Changing a minibinder against a transposase family protein

The target, a transposase family protein or possibly one domain of it: MVPVGEEQRIWDLVWPDVDGVVVDGVEVVEDTVSIDVHAGQRATVCPACGMEASRVHSTYRRRLADRPIGGRRVVLRLMVRRFFCDNSACKRRTVAEQVEHLTTPYRHRTPAVARMVQAIGLAVGGRAGARLANYLPLRASRDVILREVRRLPDPPSGQVTVLGIDEFAFRRGATYGTVLI

The starting design, a 75-residue minibinder: DYDYEEILEAKPKKINDEIEYLFKLKIGNYLIELKVYVKGRKYRIYIYVDEDDMPDDKLMDVVSKVIDKKILPLV

Structure prediction before any mutation:
């Protein structure tokens, strides 16, 4: 068992771009590392009115998949607080805190994993990408991989985009600078 | 917006020096579990939603309104 102070130091080394996160605990079960975390700041800023919000309304847990470590899947269990917006002139009653570089609305994967999944899809396509992901291990189905690749911006006019094509043989003869399955 | 449909359970349970209220709500197609811990005039609220149902900020805004208008008066 790692003391809490050591868990925080390891977090800071492995997630250097994520500021203000406090590690509450780490659990390892079989092939999964679960890391309980929360934002350490006492307040947030209301996105509608810009005023500081520090009075906690409620708390909920958000699950995020992160990059695998040492052959194990990583799951972050982030406690997210909603704060009252106490500005009587503001239309919002409550606001959710966000953690830069860790959370994105509607996403169940960290930005780092999303980029990894995109890179896999671009390099080898959806089917082979899903096999590679399973080896890492990373939970990313063929459909997830193709969806993440589709979020890439379209290239300049006249270039082929990766639009969920999964068959390398379908795109044989493509230039080396293009991921075509 | 989401319909507030029903409170499925509201059973108090004393835990140490707090009272724990467990509420189960159905809002649209979402099942929401609330744990409200009350000590005197202070409370702490935890919201549980199946993350596979991909809850968003709009749902959580609705849940917060339901808490304020329907749940807290019961505690």
């Amino acid at each position: 068992m790692v003391p809490v102070g050591e868990e925080q130091r390891i977090w800071d080394l492995v997630w250097p771009d994520v500021d203000g996160v406090v590690v509450d605990g780490v659990e390892v079960v079989e092939d999964t590392v679960s890391i309980d975390v929360h934002a350490g700041q006492r307040a947030t800023v209301c996105p509608a009115c810009g005023m500081e919000a520090s009075r906690v309304h409620s708390t909920y847990r958000r699950r995020l998949a992160d990059r695998p470590i040492g052959g194990r899947r990583v799951v972050l269990r982030l406690m997210v607080r909603r704060f009252f917006c106490d500005n009587s002139a503001c239309k919002r009653r409550t606001v959710a805190e966000q953690v830069e570089h860790l959370t994105t609305p509607y996403r169940h994967r960290t930005p780092a994993v999303a980029r990894m999944v995109q890179a896999i899809g671009l390099a080898v396509g959806g089917r082979a990408g899903a096999r590679l992901a399973n080896y890492l291990p990373l939970r990313a189905s063929r459909d997830v991989i193709l969806r993440e690749v589709r979020r890439l911006p379209d290239p300049p006019s006249g270039q082929v985009t990766v639009l969920g094509i999964d068959e390398f043989a379908f795109r044989r003869g493509a230039t080396y600078g293009t991921v075509l399955i | 917006d989401y319909d507030y449909e029903e409170i499925l359970e509201a059973k108090p349970k004393k835990i140490n020096d707090e009272i724990e209220y467990l509420f189960k709500l159905k809002i649209g197609n979402y099942l929401i579990e609330l744990k409200v811990y009350v000590k005197g005039r202070k409370y702490r609220i935890y919201i549980y939603v199946d993350e596979d149902d991909m809850p968003d900020d709009k749902l959580m805004d609705v849940v917060s309104k339901v808490i304020d208008k329907k749940i807290l008066p019961l505690v």

The site spans target strands carrying His57 to Arg61, Arg63, Met79, Arg82, Phe84 and Thr94, and loops carrying Arg92, Arg93, Tyr106 and His108. The binder meets it with its fifth strand, a loop and a helix.

Every structure and binding effect here is computed rather than measured. All changes are in the binder, and each mutant is compared with the working design, the best so far.

1. Q: Binder Tyr46 rests against target Thr59 and Met79, Ser64 hydrogen-bonds to target Thr94, and Asp68 engages target His57 and Arg93. Does changing tyrosine 46 to glutamine, serine 64 to tyrosine and aspartate 68 to asparagine weaken or strengthen predicted binding? A: It weakens it greatly. The mutant cannot be placed reliably. Crowding at 64 is one possible cause among three.

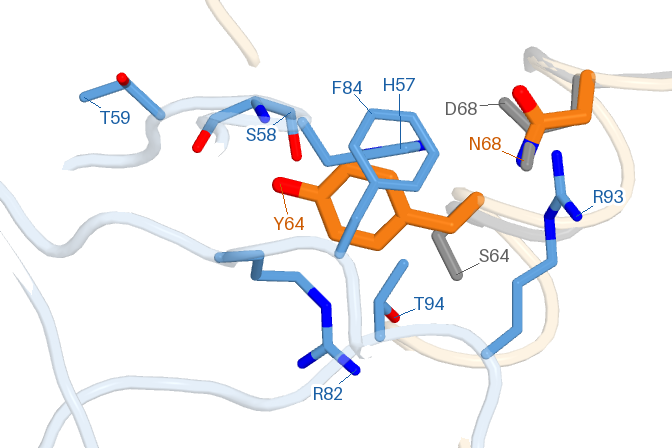
Serine 64 to tyrosine and aspartate 68 to asparagine, overlaid on the earlier pose near target His57, Arg93 and Thr94, with old side chains gray, new ones orange and target residues blue. Here and below, any dashes link polar atoms that lie close in one sampled model; the text goes by what most predictions agree on, which may be fewer bonds.

2. Q: Binder Gly28 has no steady contact, while Ser64 and Asp68 hydrogen-bond to target Thr94 and His57. How is the computed favourability of binding affected by glycine 28 to asparagine, serine 64 to aspartate and aspartate 68 to glutamate? A: It goes down, and the pose becomes uncertain. Extra negative charge is evidently not enough, even near arginines.

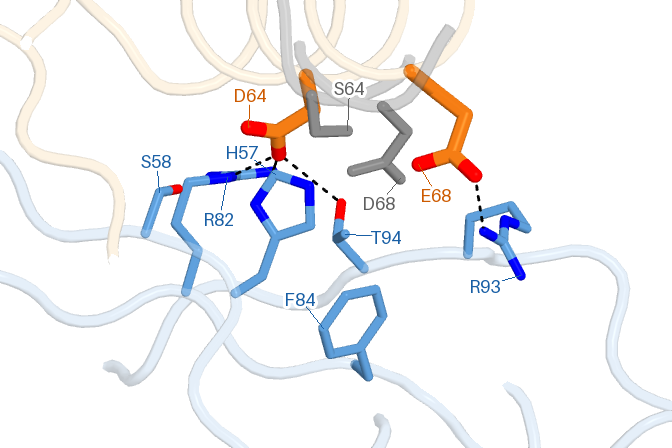
Serine 64 to aspartate and aspartate 68 to glutamate, with target His57, Arg82 and Arg93.

3. Q: Binder Ile45 lies against target Ser58 and pairs its backbone with target Thr59; Asp56 touches target Tyr106. What would you expect isoleucine 45 to asparagine and aspartate 56 to leucine to do to binding? A: Probably weaken it greatly, with no dependable pose. Asparagine is polar and a poor strand former, so it may unsettle the pairing.

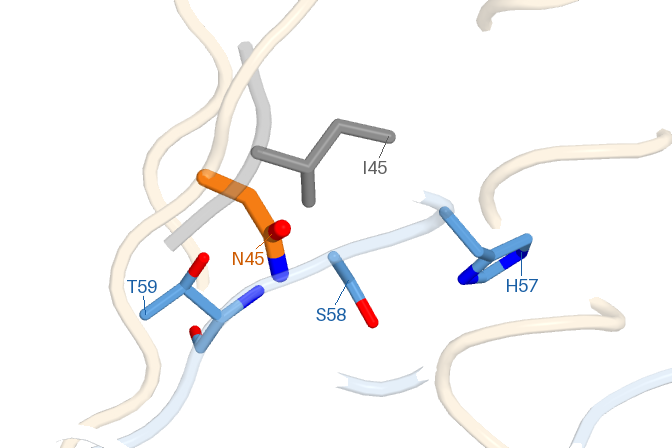
Isoleucine 45 to asparagine, overlaid on the earlier pose beside target Ser58 and Thr59.

4. Q: Binder Glu51 touches target Arg63, Asp61 forms salt bridges with target Arg82 and Arg92, and Ser64 bonds to target Thr94. Good or bad for predicted binding: glutamate 51 to phenylalanine, aspartate 61 to serine and serine 64 to lysine? A: Very bad. No clear placement emerges. Removing two acids and adding a lysine probably suits this arginine-rich surface poorly.

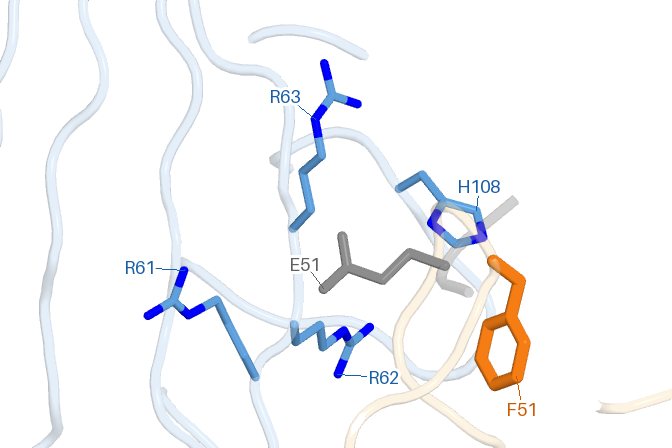
Glutamate 51 to phenylalanine, overlaid on the earlier pose near target Arg61 and Arg63.

5. Q: Binder Ile45 sits at target Ser58 and Thr59, and Asp61 bridges target Arg82 and Arg92. Do isoleucine 45 to leucine and aspartate 61 to tyrosine make a better or a worse predicted binder? A: A better one, which becomes the working design. Leu45 keeps the strand contacts, while Tyr61 only grazes target Arg82. Elsewhere, binder Tyr43 gains packing and a hydrogen bond at target His57, and Glu51 a salt bridge to target Arg61. Binder Met60 loses target Arg82, and Ser64 its bond to target Thr94. The changed residues' own contacts do not explain the gain.

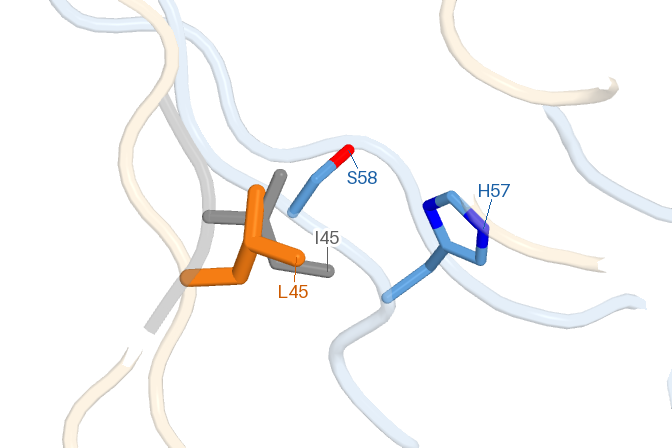
Isoleucine 45 to leucine, with target His57 and Ser58.

6. Q: Binder Asp57 touches target Tyr106 and bonds to its backbone; Met60 and Ile67 lie against target Tyr60 and His57, respectively. Is the binder predicted to bind better with aspartate 57 to valine, methionine 60 to phenylalanine and isoleucine 67 to serine? A: No, far worse, and its position is unresolved. Valine cannot make that hydrogen bond and serine offers little packing surface; either could matter, as could the rigid ring at 60.

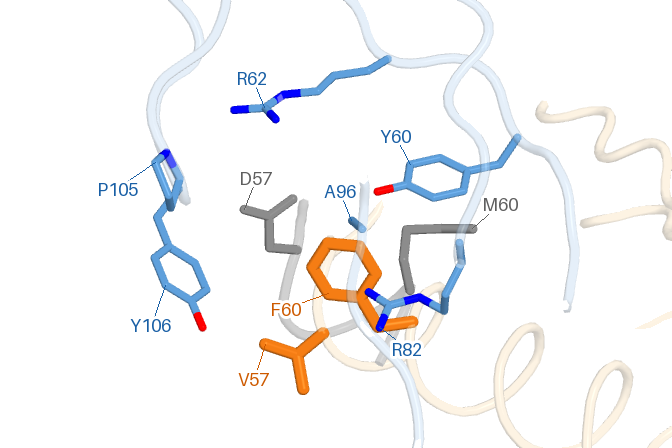
Aspartate 57 to valine and methionine 60 to phenylalanine, overlaid on the earlier pose near target Tyr60 and Tyr106.

7. Q: Binder Leu45 lies along target Ser58 and Thr59, and Tyr61 brushes target Arg82. Do leucine 45 to asparagine and tyrosine 61 to glutamine weaken or strengthen predicted binding? A: They weaken it sharply, leaving no trustworthy pose. Asparagine at 45 again accompanies a loss, now with a different partner change, which casts suspicion on it.

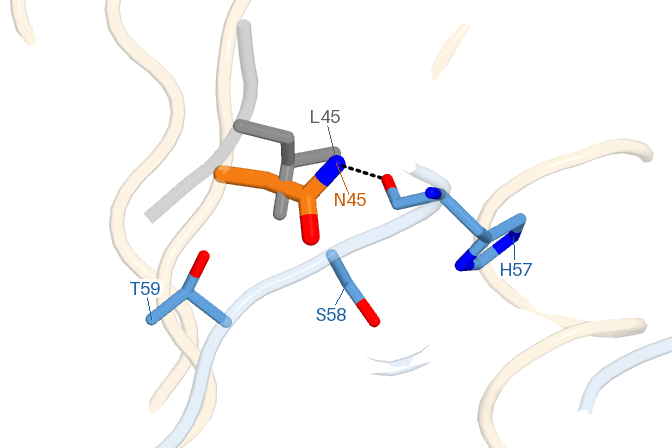
Leucine 45 to asparagine, with target Ser58 and Thr59.

8. Q: Binder Leu45 covers target Ser58, and Met60 meets target Tyr60. How is the computed favourability of binding affected by leucine 45 to serine and methionine 60 to phenylalanine? A: It goes far down, and the docking is uncertain. Serine may leave a gap at the strand, but Phe60 also appears in mutant 6, so both are suspects.

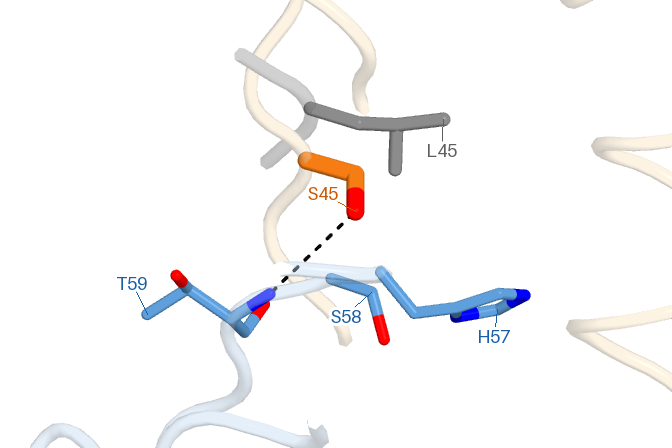
Leucine 45 to serine, with target His57, Ser58 and Thr59.

9. Q: Binder Asp56 grazes target His108, Tyr61 grazes target Arg82, and Asp68 engages target His57 and Arg93. What would you expect from aspartate 56 to threonine, tyrosine 61 to tryptophan and aspartate 68 to histidine? A: Probably much weaker binding. Without a reliable pose, we can only suspect the bulkier rings or the loss of two negative charges.

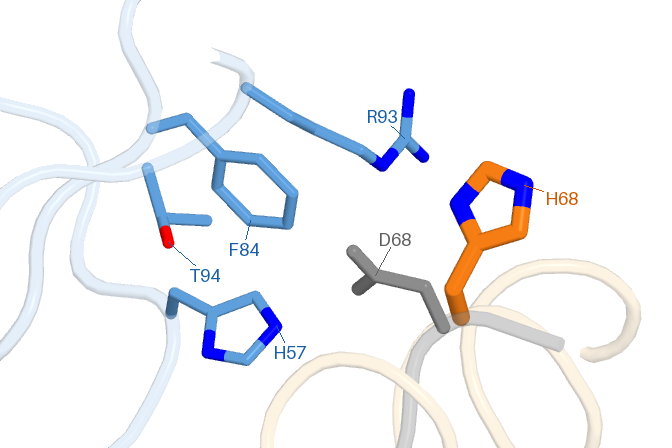
Aspartate 68 to histidine, overlaid on the earlier pose near target His57 and Arg93.

10. Q: Binder Leu45 pairs with target Thr59, and Asp57 bonds to the backbone of target Tyr106. Good or bad for predicted binding: leucine 45 to tyrosine and aspartate 57 to proline? A: Very bad, with no settled arrangement. Tyrosine may be too large for this spot, and proline has no side-chain group to make the bond.

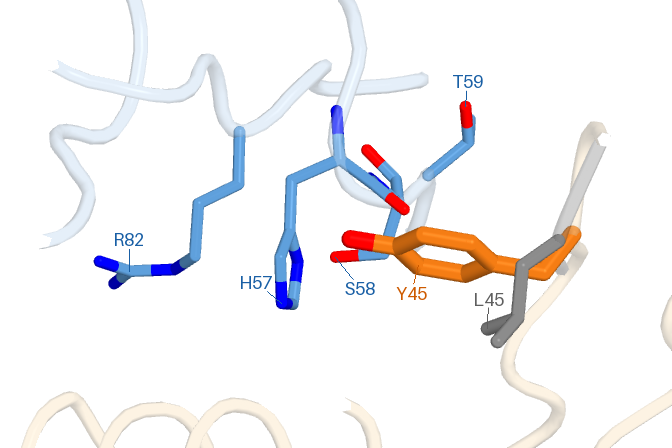
Leucine 45 to tyrosine, overlaid on the earlier pose beside target Ser58 and Thr59.

11. Q: Binder Glu51 engages target Arg61, Arg63 and Arg77, Asp57 holds target Tyr106, and Leu72 just reaches target Phe84. Do glutamate 51 to aspartate, aspartate 57 to glutamate and leucine 72 to phenylalanine make a better or a worse predicted binder? A: A better one, and all three are carried forward. Glu57 gives up the hydrogen bond but stays against target Tyr106 and bridges target Arg82 and Arg92. Phe72 nestles against target His57 and Phe84, while Asp51 has no steady contact. Binder Tyr43 gains a bond to the backbone of target Val56, and Tyr61 now meets target Arg92 and the backbone of Arg93. Longer reach at 57 and a broader ring at 72 plausibly outweigh the loss at 51.

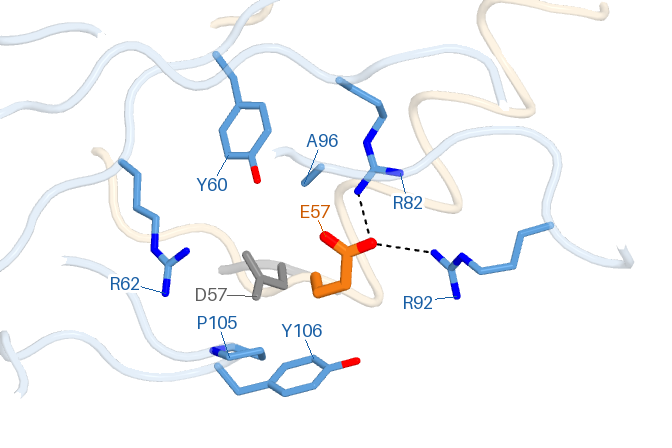
Aspartate 57 to glutamate, with target Arg82, Arg92 and Tyr106.

12. Q: Binder Tyr61 leans on target Arg92 and bonds to the backbone of Arg93; Asp68 bonds to target His57 and forms a salt bridge with Arg93. Is the binder predicted to bind better with tyrosine 61 to phenylalanine and aspartate 68 to serine? A: No, worse. Phe61 merely brushes target Arg82, Ser68 keeps only target His57, and binder Glu57 loses its bridge to target Arg92. The tyrosine hydroxyl may help hold this loop, though the change at 68 confounds the test.

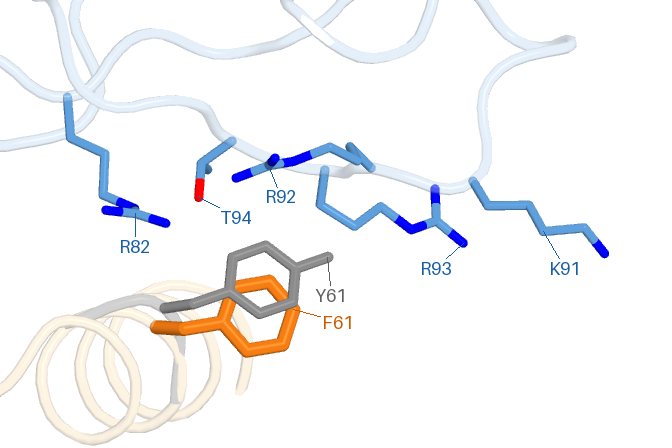
Tyrosine 61 to phenylalanine, with target Arg82, Arg92 and Arg93.

13. Q: Binder Tyr46 touches target Thr59 and Met79, Lys58 grazes target Tyr106, and Asp68 engages target His57 and Arg93. Do tyrosine 46 to phenylalanine, lysine 58 to aspartate and aspartate 68 to threonine weaken or strengthen predicted binding? A: They strengthen it, giving the new working design. Asp58 lies against target Tyr106 and hydrogen-bonds to it, and binder Asp51 gains a bridge to target Arg61. Phe46 keeps only target Thr59, and Thr68 only target His57. Trading a base for an acid may help, and the salt bridge to target Arg93 appears dispensable here.

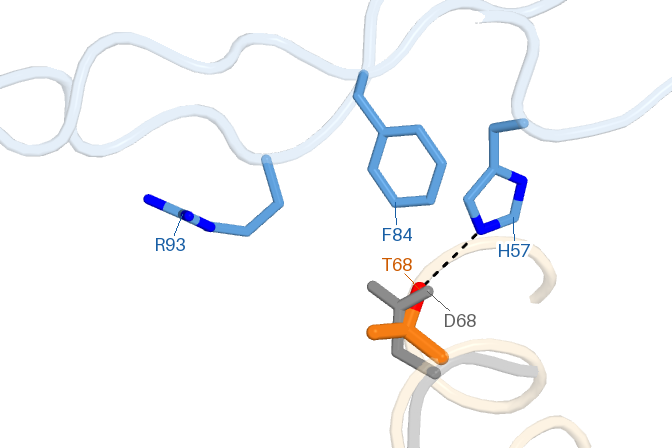
Aspartate 68 to threonine, with target His57, Phe84 and Arg93.

14. Q: Binder Tyr61 contacts target Arg92, Arg93 and Thr94, Ser64 bonds to target His57 and Thr94, and Phe72 meets target His57 and Phe84. How is the computed favourability of binding affected by tyrosine 61 to methionine, serine 64 to aspartate and phenylalanine 72 to isoleucine? A: It falls steeply. Met61 has no steady partner and Ile72 hardly reaches target Phe84, while contacts elsewhere reshuffle. Asp64 gains a salt bridge to target Arg82, which apparently cannot offset losing both rings.

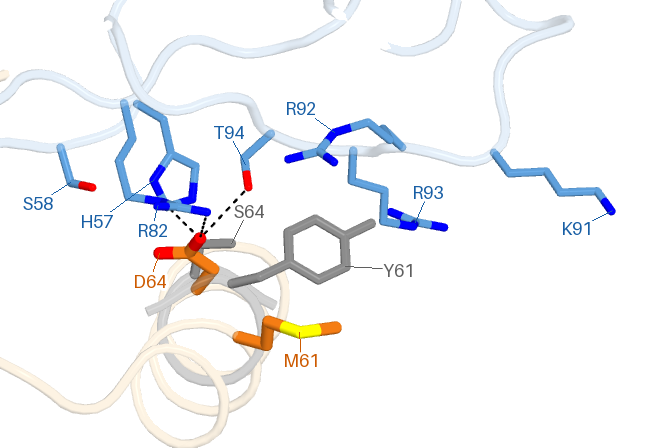
Serine 64 to aspartate and tyrosine 61 to methionine, with target Arg82, Arg92 and Thr94.

15. Q: Binder Asp52 has no steady contact, Ile67 touches target His57, and Phe72 touches target His57 and Phe84. What would you expect from aspartate 52 to glutamate, isoleucine 67 to leucine and phenylalanine 72 to valine? A: Probably much weaker binding, with the pose in doubt. Valine is likely too short to fill the ring's place, and leucine may fit differently against target His57.

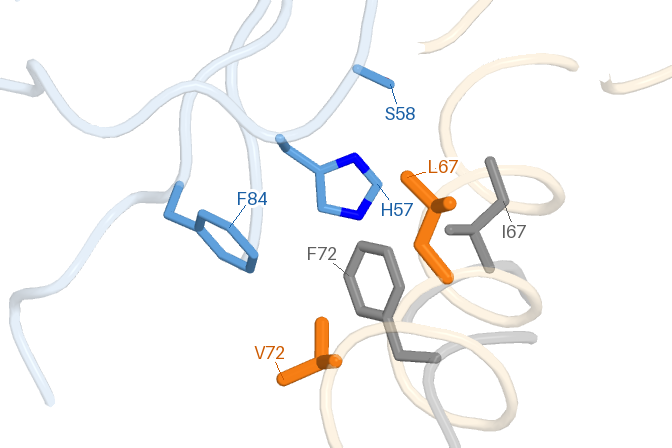
Phenylalanine 72 to valine and isoleucine 67 to leucine, overlaid on the earlier pose near target His57 and Phe84.

16. Q: Binder Asp56 touches target Tyr106, Tyr61 holds target Arg92 to Thr94, and Phe72 meets target His57 and Phe84. Good or bad for predicted binding: aspartate 56 to methionine, tyrosine 61 to phenylalanine and phenylalanine 72 to leucine? A: Very bad. No credible pose remains. Losing the hydroxyl at 61 and the ring at 72 echoes earlier setbacks, though neither is isolated.

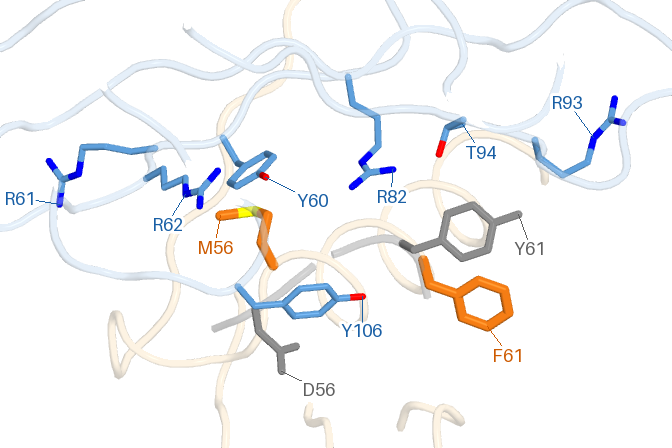
Tyrosine 61 to phenylalanine and aspartate 56 to methionine, overlaid on the earlier pose near target Arg93, Thr94 and Tyr106.

17. Q: Binder Glu57 bridges target Arg82 and Arg92, Asp58 bonds to target Tyr106, and Ser64 to target His57 and Thr94. Do glutamate 57 to aspartate, aspartate 58 to lysine and serine 64 to aspartate make a better or a worse predicted binder? A: A far worse one, in a shifted pose. Asp57 bonds to target Tyr106 but loses both arginines, Lys58 finds no steady partner, and binder Asp51 and Asp56 lose contacts. Asp64 bridges target Arg82, but an acid there seems a poor substitute for those at 57 and 58.

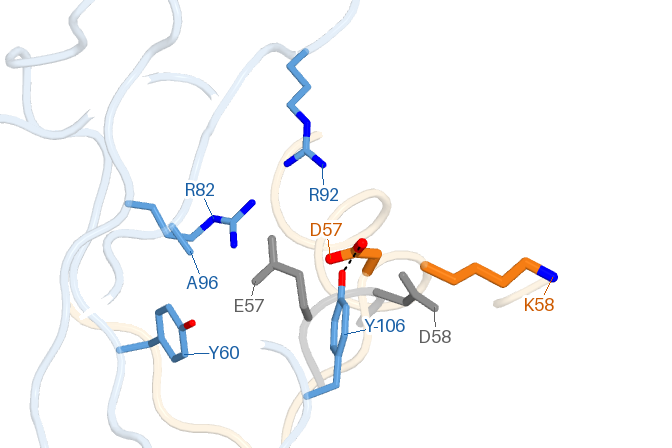
Glutamate 57 to aspartate and aspartate 58 to lysine, with target Arg82, Arg92 and Tyr106.

The best design is mutant 13, which includes the changes from mutants 5 and 11. It has a confidently modelled interface and is predicted to bind far better than the start.

Its sequence: DYDYEEILEAKPKKINDEIEYLFKLKIGNYLIELKVYVKGRKYRLFIYVDDDDMPDEDLMYVVSKVITKKIFPLV

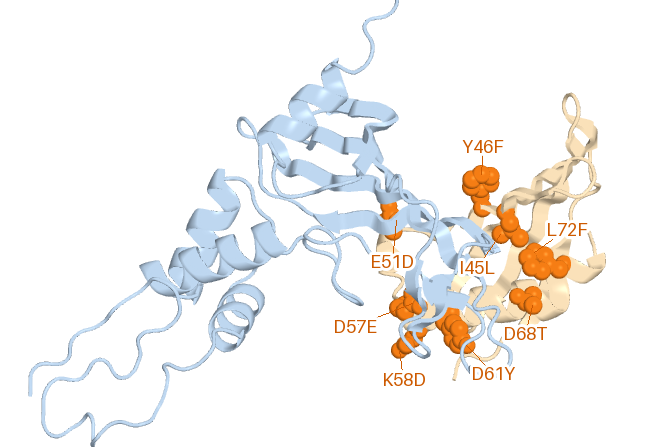
The final complex, with the target pale blue, the binder pale orange and side chains that differ from the start as orange spheres.

What does this target want? Since changes always come in groups, each preference is an inference. The predictions favor a binder strand paired with target Thr59, with aliphatic Leu45 and Ile47 over target Ser58, flanked by aromatic Tyr43 and Phe46. They favor acids that reach their partners: binder Asp51 at target Arg61, Glu57 at target Arg82 and Arg92, and Asp56 and Asp58 at target Tyr106.

Along the binder helix, they favor flexible Met60 against target Tyr60, Tyr61 with its hydroxyl along target Arg92 to Thr94, and small Ser64 at target Thr94. Around target His57, they favor binder Ile67, hydrogen-bonding Thr68 and aromatic Phe72, which also meets target Phe84.

They argue against polar or bulky residues at binder position 45, phenylalanine at 60, larger or charged residues at 64, and giving up Tyr61 or Phe72. A new salt bridge alone is no assurance of better predicted binding.